The target was the bacterial toxin HigB-2.

Target sequence: MQINREFVMMPEFDRQWKHLGLGDEELRQLQEELLENPKAGAVLRGTGGLRKYRIAFPGRGKSGGGRVAYVDFTVHETIYLITAYPKSEKDNLTGKERNEIAKVIAVLEKGLQKQEIRE

Starting minibinder sequence: EEEEEEKEEFYREVKYFKKVEEEEEEKKEGDGPFSLFFFYFRLSKVMSDEAFVALILYFSRRTTVSQ

Structure prediction before any mutation:
């Protein structure tokens, strides 16, 4: 049984990954870790599936590393890598913000459903 | 005809999206890490789900990883 995921790296993720000093090797490692366990990041409550995953990479000056925000659409075998940020950045969300994130995630999932090859 | 008009409209939306995203990036110093989500939320309300996803994917890199 083969495990697959398509990874969609959104522009903000790529920009922030670069700002954290991370490159393709670290990205490949992240993708392999999430392929092994797509549910590794904890779901942020009320967001409809936005997950926070802690990363750490040797050779940076900041121990503890950063965070990756992502969504795993299991049925569609697709992971969206949304953004990344250093541990020092606060990521608290209000109830309204959580609801708005949930609505965006729902649209992304519906779009994946509509991308049927049969049309 | 209609396909060409849809492509032209999509590319105009791509240019508009890119411009607004760059402006939002410039304004978001000190904002939380999810500030572009709130722009995406507003954008998603004015276009179809399929168009929104196509636009997001147009600007995103994609790879398939398997084991």
């Amino acid at each position: 049984m083969q495990i697959n995921r398509e990874f969609v790296m959104m522009p903000e993720f790529d920009r922030q990954w670069k700002h954290l000093g991370l490159g393709d090797e670290e990205l490949r490692q992240l993708q392999e870790e999430l392929l092994e366990n797509p549910k590794a990041g904890a779901v942020l409550r009320g967001t409809g599936g936005l997950r926070k995953y802690r990363i750490a990479f040797p050779g940076r000056g900041k121990s503890g590393g950063g965070r990756v925000a992502y969504v795993d659409f299991t049925v569609h075998e697709t992971i969206y890598l949304i953004t990344a940020y250093p541990k020092s950045e606060k990521d608290n969300l209000t109830g309204k913000e959580r609801n708005e994130i949930a609505k965006v995630i729902a649209v992304l999932e519906k779009g994946l459903q509509k991308q049927e090859i049969r049309e | 005809e209609e396909e060409e008009e849809e492509k032209e409209e999509f590319y105009r939306e791509v240019k508009y999206f890119k411009k607004v995203e760059e402006e939002e990036e410039e304004k978001k110093e000190g904002d939380g890490p999810f500030s572009l989500f709130f722009f995406y939320f507003r954008l998603s309300k004015v276009m179809s789900d399929e168009a929104f996803v196509a636009l997001i994917l147009y600007f995103s890199r994609r790879t398939t990883v398997s084991q």

Every structure and outcome described here came from a model's prediction, and none was measured experimentally.

## Design 1: Glu50→Ala

The Glu50→Ala variant seemed, in the prediction, to bind the target about as strongly as the starting binder. Glu50, in the binder's third helix, had rested against target Lys114, which alanine scarcely reached. That contact appeared dispensable, and the starting sequence remained the working design.

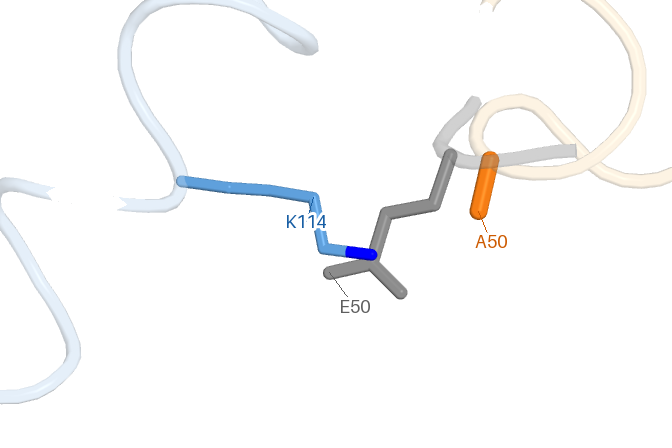
Glu50→Ala beside target Lys114, with the old side chain in gray, the new one in orange and the target in blue. Only one of the repeated predictions is pictured each time, with dashes for its possible hydrogen bonds; a bond that most other predictions lack is treated as absent in the text.

## Design 2: Gln67→Met

Once Gln67→Met was introduced, the predicted interaction persisted essentially unaltered. At the end of the binder's C-terminal strand, methionine gave up a hydrogen bond to target Glu36 but lay against target Glu32, Leu35 and Glu36. The backbone hydrogen bond to target Ile3 survived and may have mattered more than the side chain. Glutamine was retained.

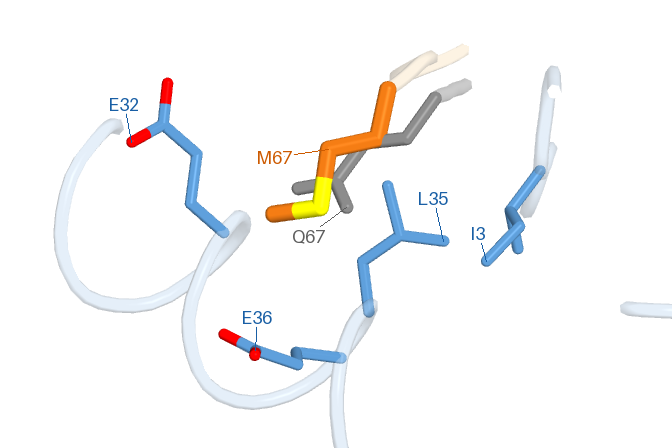
Gln67→Met with target Ile3, Glu32, Leu35 and Glu36.

## Design 3: Asp31→Glu and Gln67→Arg

Asp31→Glu with Gln67→Arg was predicted to leave the binder about as potent at binding as the working design. Neither acid at loop position 31 made steady contact with the target. Arg67 kept the backbone bond and formed a salt bridge with target Glu36 but lost contact with target Leu35, possibly an even trade. Neither substitution was kept.

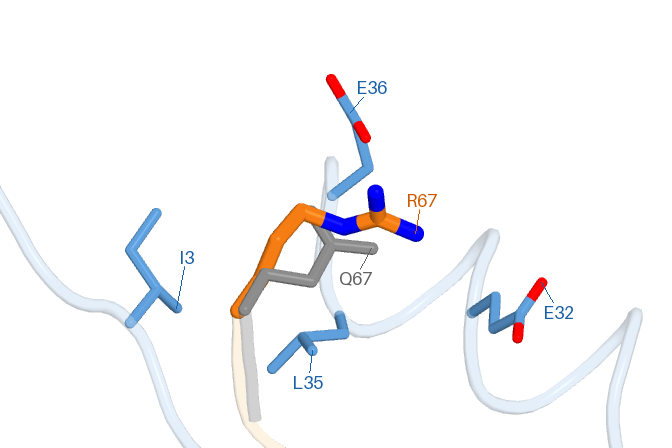
Gln67→Arg with target Ile3, Glu32, Leu35 and Glu36.

## Design 4: Glu25→Phe and Val53→Ala

Should Glu25→Phe and Val53→Ala be adopted, the model indicated, the target would be held more tightly. In the binder's first helix, Glu25 had formed a salt bridge with target Arg15 while sitting near the like charge of target Glu12. Phenylalanine lay against both without that repulsion. In the third helix, Ala53 only grazed target Val107 and Gly111, where valine had packed, while binder Leu36 gained contact with target Ile82 and Thr83.

Relief of repulsion was a plausible cause, but the two substitutions were not tested separately. Both entered the working design.

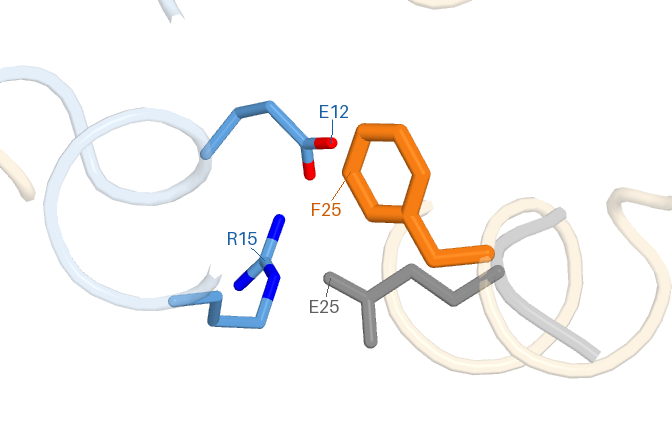
Glu25→Phe with target Glu12 and Arg15.

## Design 5: Thr63→Asn

Per the model, Thr63→Asn probably did not alter affinity. This strand position kept its backbone hydrogen bond to target Phe7, while the side chain exchanged packing against target Met9 for a hydrogen bond to target Gln31. The two were apparently of similar value, and threonine stayed.

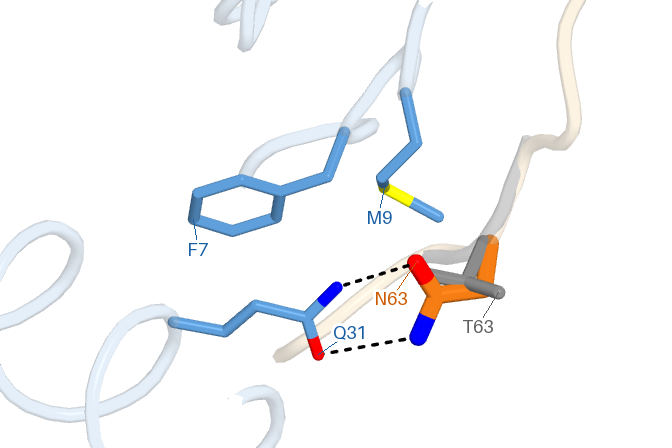
Thr63→Asn with target Phe7, Met9 and Gln31.

## Design 6: Glu21→Leu and Ala53→Glu

The variant carrying Glu21→Leu and Ala53→Glu seemed, as modelled, to bind less strongly than the working design. In the first helix, Leu21 lost a salt bridge to target Arg15 and found no steady replacement. Glu53 reached target Gly111, placing a charge near a largely nonpolar stretch of helix, where shedding water could be costly. Binder Leu36 and Phe37 also lost some packing. Either substitution could have been responsible, and both were discarded.

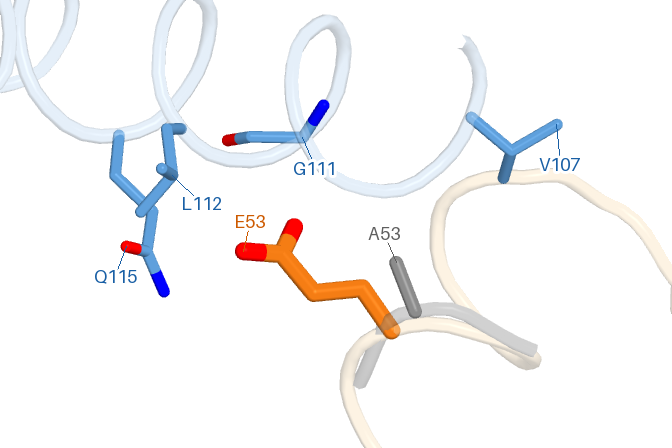
Ala53→Glu with target Val107, Gly111, Leu112 and Gln115.

## Design 7: Pro33→Asn

Once Pro33→Asn was introduced, the computed interaction weakened. Proline, in the loop before the binder's second helix, had nestled against target Tyr85, Glu89 and Asp91, whereas asparagine kept only the tyrosine contact. Binder Leu36 also parted from target Ile82 and Thr83. Because its ring restricts the backbone, proline may have shaped the loop as well as supplying a packing surface. It was retained.

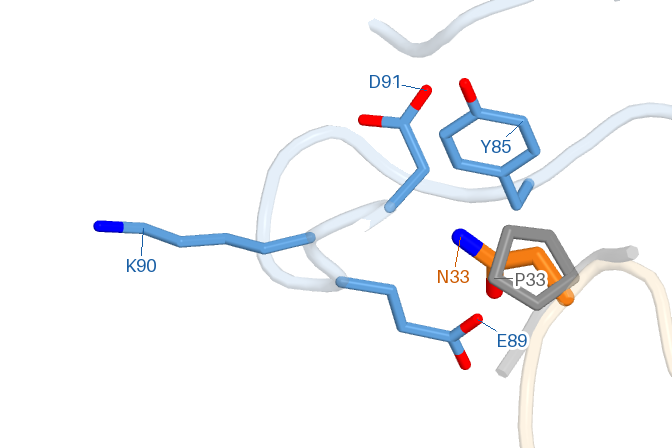
Pro33→Asn with target Tyr85, Glu89, Lys90 and Asp91.

## Design 8: Glu21→Ile and Phe52→Lys

Glu21→Ile with Phe52→Lys was expected to render the binder less potent at binding than the working design. Like leucine, Ile21 forfeited the salt bridge to target Arg15 without a new contact. In the third helix, Phe52 had covered target Val104 and Val107, but lysine touched only the latter. A charge probably suited this hydrophobic patch poorly, although its effect was not isolated. The pair was set aside.

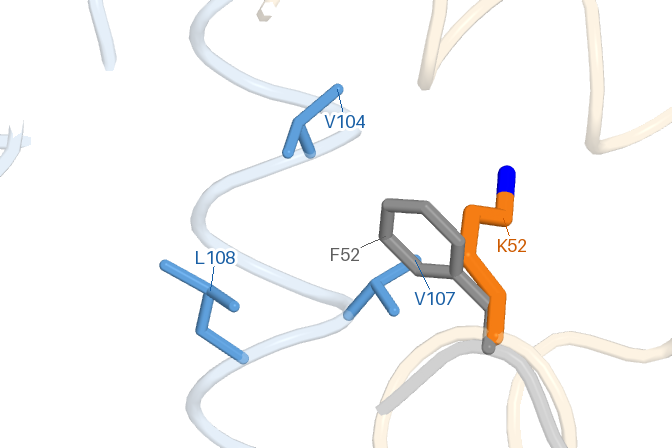
Phe52→Lys with target Val104, Val107 and Leu108.

## Design 9: Asp49→Leu

Were Asp49→Leu adopted, the target would be held more weakly, according to the prediction. Leucine preserved this third-helix position's contact with target Val107 but could not replace its salt bridge to target Lys110. Binder Leu36 and Phe52 lost packing too, and a new bridge from binder Glu50 to target Lys114 evidently did not compensate. The charge at position 49 appeared useful, and aspartate stayed.

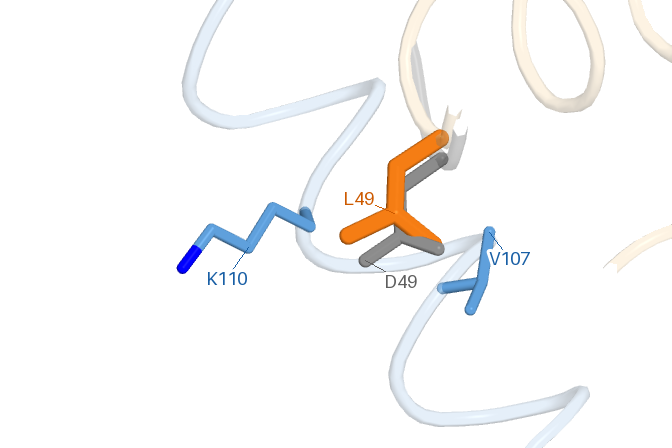
Asp49→Leu with target Val107 and Lys110.

## Design 10: Phe37→Met and Phe52→Leu

Per the model, Phe37→Met with Phe52→Leu probably boosted affinity. In the second helix, Met37 retained contact with target Ile82, Ile101 and Val104 but not Leu50. Binder Leu52 kept target Val107 and released Val104. Elsewhere, binder Phe34 reached target Ala69, binder Ala53 settled against target Val107, and binder Glu50 paired with target Lys114, although binder Leu36 and Phe38 lost contacts.

The slimmer hydrophobic side chains themselves touched less of the target, so they may have helped by letting the helices seat better. Neither could be credited alone, and both were carried forward.

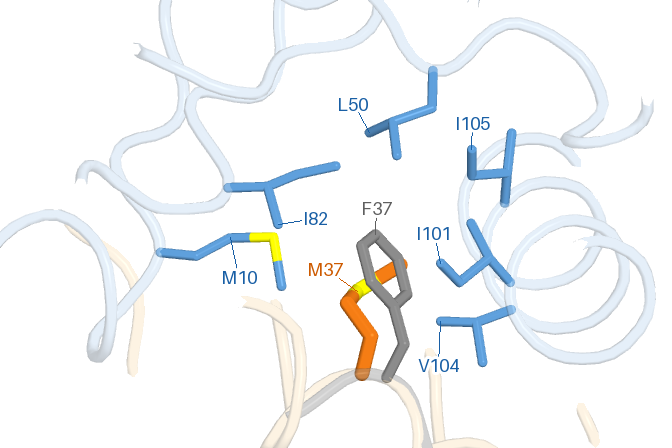
Phe37→Met with target Met10, Leu50, Ile82, Ile101, Val104 and Ile105.

## Design 11: Leu36→Met

The Leu36→Met variant seemed, in the prediction, to bind more strongly than the working design. Both side chains at this second-helix position lay against target Glu12, so the contacts did not explain the gain. Unbranched, flexible methionine may simply have fitted the space more easily. It joined the working design.

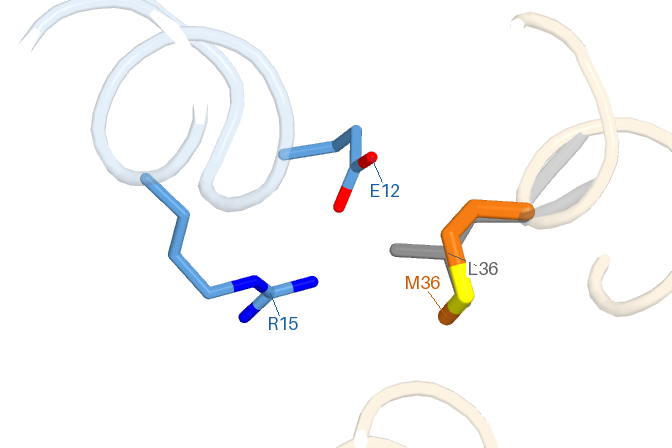
Leu36→Met with target Glu12 and Arg15.

## Design 12: Phe38→Ser

With Phe38→Ser in place, the modelled interaction weakened. The ring had extended from the second helix onto target Glu97 and Ile101. Serine lost both contacts and instead hydrogen-bonded to target Glu100, while contacts in the preceding binder loop shifted. A small polar group was apparently a poor exchange for the nonpolar cover of the ring, and phenylalanine was kept.

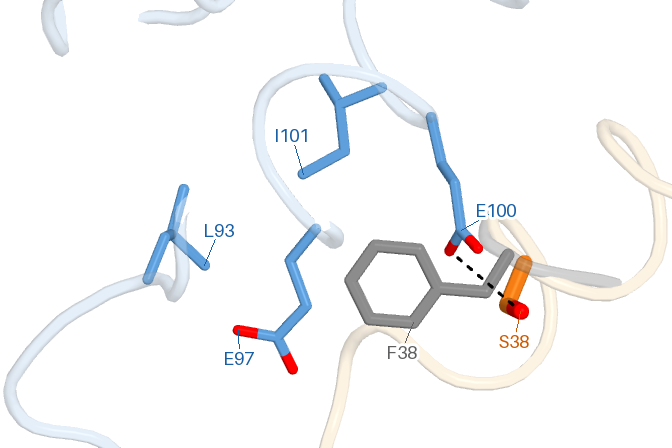
Phe38→Ser with target Leu93, Glu97, Glu100 and Ile101.

## Design 13: Phe41→Trp and Leu57→Phe

Phe41→Trp with Leu57→Phe was predicted to leave the binder roughly as potent at binding as the working design. In the second helix, Trp41 met target Glu100 and Lys103, just as phenylalanine had. In the third, Phe57 kept contact with target Val8 and also reached target Gln115. The extra bulk brought no evident net benefit, and neither substitution was adopted.

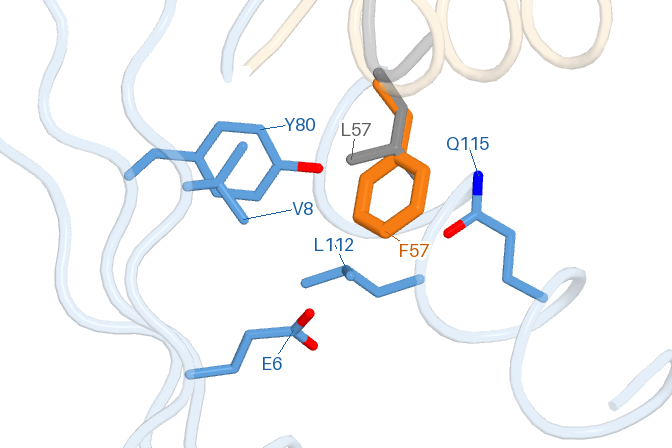
Leu57→Phe with target Glu6, Val8, Tyr80, Leu112 and Gln115.

## Design 14: Arg62→Leu

Should Arg62→Leu be adopted, the model suggested, the target would be held about equally tightly. Arginine had stretched from the binder's strand across target Glu6 and Val8, whereas leucine merely brushed that segment. Binder Thr63 also lost its contacts with target Met9 and Gln31. These side-chain interactions seemed to contribute little, and the working design was unchanged.

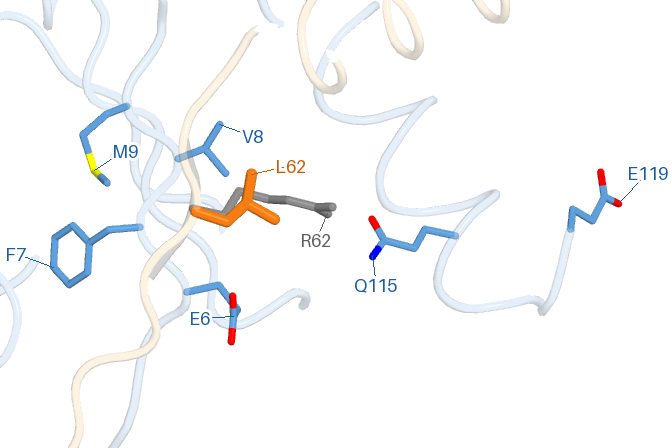
Arg62→Leu with target Glu6, Phe7, Val8, Met9, Gln115 and Glu119.

## Design 15: Tyr40→Leu and Gln67→His

Per the model, Tyr40→Leu with Gln67→His probably lowered affinity. Tyr40, in the second helix, had spanned target Met10 and Val104, but the shorter leucine reached only the valine. Binder Phe34 also lost contact with target Tyr85. Binder His67 preserved glutamine's contacts with target Ile3 and Leu35. The earlier tolerance at position 67 made loss of the tyrosine the likelier cause, without proving it. Both substitutions were dropped.

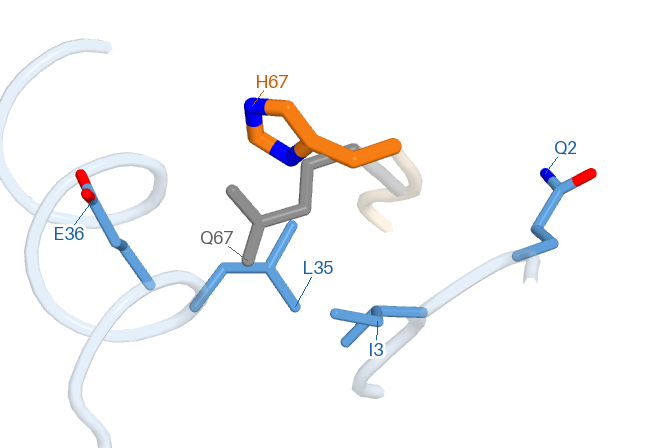
Gln67→His with target Gln2, Ile3, Leu35 and Glu36.

## Design 16: Met37→Pro and Asp49→Glu

The variant carrying Met37→Pro and Asp49→Glu seemed, as computed, to bind about as strongly as the working design. Glu49 maintained both the salt bridge to target Lys110 and the contact with target Val107. Proline lost target Ile101 and only skimmed target Ile82 and Val104. The contacts did not explain why this loss was tolerated, though proline generally disturbs a helix least near its start. Neither substitution was retained.

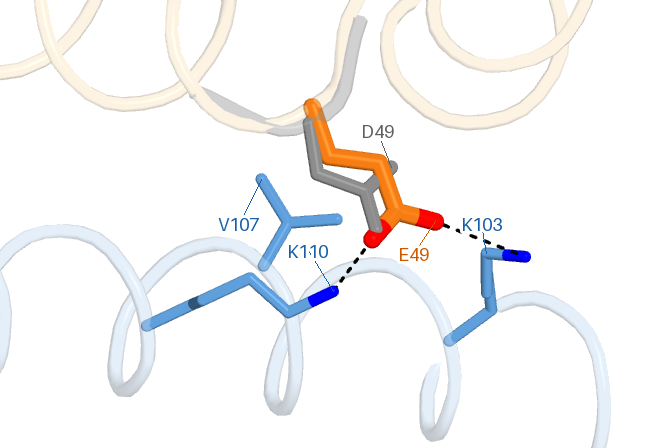
Asp49→Glu with target Lys103, Val107 and Lys110.

## Design 17: Val65→Ile

Once Val65→Ile was introduced, the predicted interaction remained much the same. Isoleucine kept the backbone hydrogen bond to target Arg5 and the packing against target Phe7, Gln31 and Leu35, adding a contact with target Arg28. Both residues are β-branched and suit a strand, which probably explained their equivalence. Valine stayed.

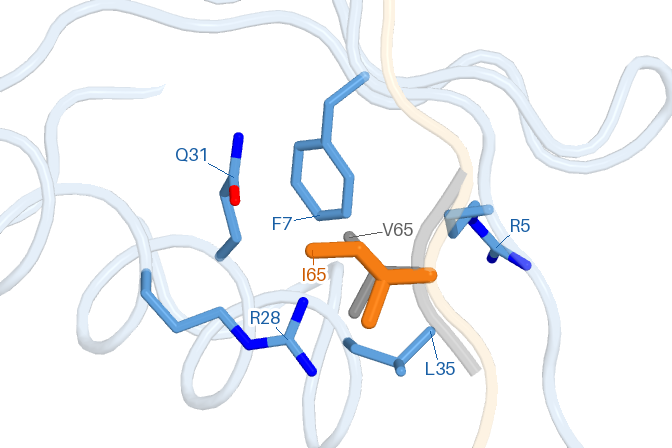
Val65→Ile with target Arg5, Phe7, Arg28, Gln31 and Leu35.

## Design 18: Leu52→Trp and Ser66→Phe

Leu52→Trp with Ser66→Phe was expected to make the binder less potent at binding than the working design. Trp52 reached beyond target Val107 to Val104 and Leu108, and the strand's Phe66 touched target Gln2 as well as Asn4. Binder Phe34, however, lost contact with target Ala69. The large indole may have disturbed the seating of the helices, although Phe66 could also have been responsible. Both were discarded.

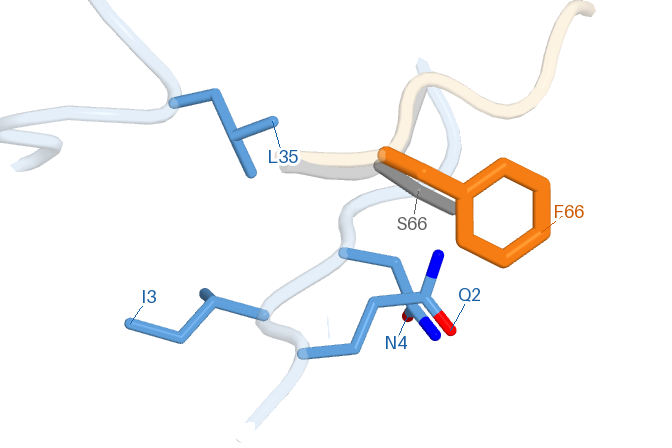
Ser66→Phe with target Gln2, Ile3, Asn4 and Leu35.

## Design 19: Glu21→Phe

Were Glu21→Phe adopted, the target would be held more tightly, according to the prediction. Phenylalanine surrendered the salt bridge to target Arg15 but, unlike leucine or isoleucine earlier, found a partner in target Pro11. Binder Phe25 shifted from target Glu12 onto the same proline and gained a backbone hydrogen bond with target Arg15, which binder Glu29 now also touched. Aromatic rings pack well against proline, and this cluster plausibly outweighed both the missing bridge and the binder loop's lost contacts with target Asp91. The substitution was kept.

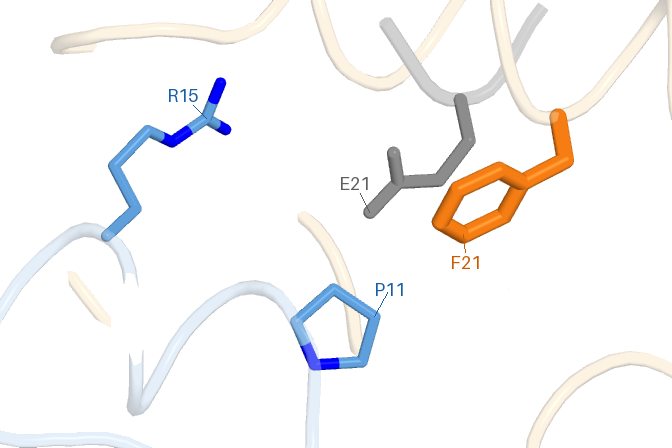
Glu21→Phe with target Pro11 and Arg15.

## The resulting binder and the target's preferences

Design 19 was the best overall, with a confidently modelled interface and far better predicted binding than the starting sequence. It carried Glu21→Phe, Glu25→Phe, Leu36→Met, Phe37→Met, Phe52→Leu and Val53→Ala.

Final sequence: EEEEEEKEEFYREVKYFKKVFEEEFEKKEGDGPFSMMFFYFRLSKVMSDEALAALILYFSRRTTVSQ

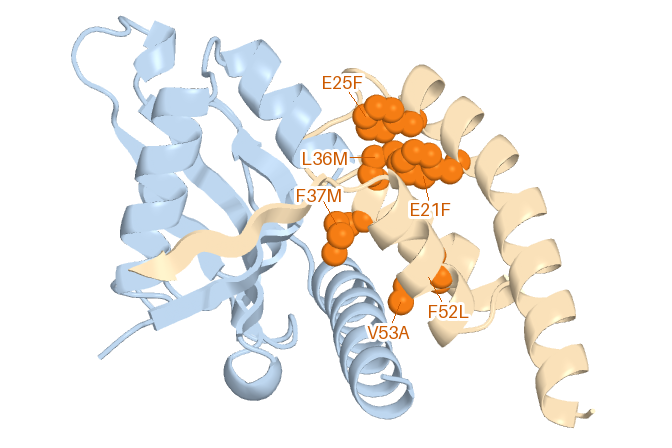
The whole final complex, with the target in pale blue, the binder in pale orange and the side chains that differ from the start as orange spheres.

The predictions favored a binder that combined strand pairing with a broad hydrophobic face. Binder positions 61, 63, 65 and 67 paired through their backbones with target Met9, Phe7, Arg5 and Ile3, and binder Arg61 added a salt bridge to target Asp14. Single substitutions along this strand were tolerated but offered no gain.

The hydrophobic face began with binder Pro33 against target Tyr85 and binder Phe34, never varied, among target Leu50, Leu93 and Ile101. Along the target's C-terminal helix, the predictions favored an aromatic ring at binder position 38 and an acid at 49, facing target Lys110. Paired substitutions suggested, less certainly, tyrosine at 40, moderately sized nonpolar residues at 37 and 52, and a small uncharged one at 53. Around target Pro11, Glu12 and Arg15, the preferred binder had phenylalanines at 21 and 25 and methionine at 36.

The predictions argued against small polar replacements for binder Pro33 or Phe38 and against removing the charge at 49. More tentatively, they disfavored leucine or isoleucine at 21, charges at 52 or 53, and added bulk at 52 and 66 together, even when the larger side chains touched more of the target.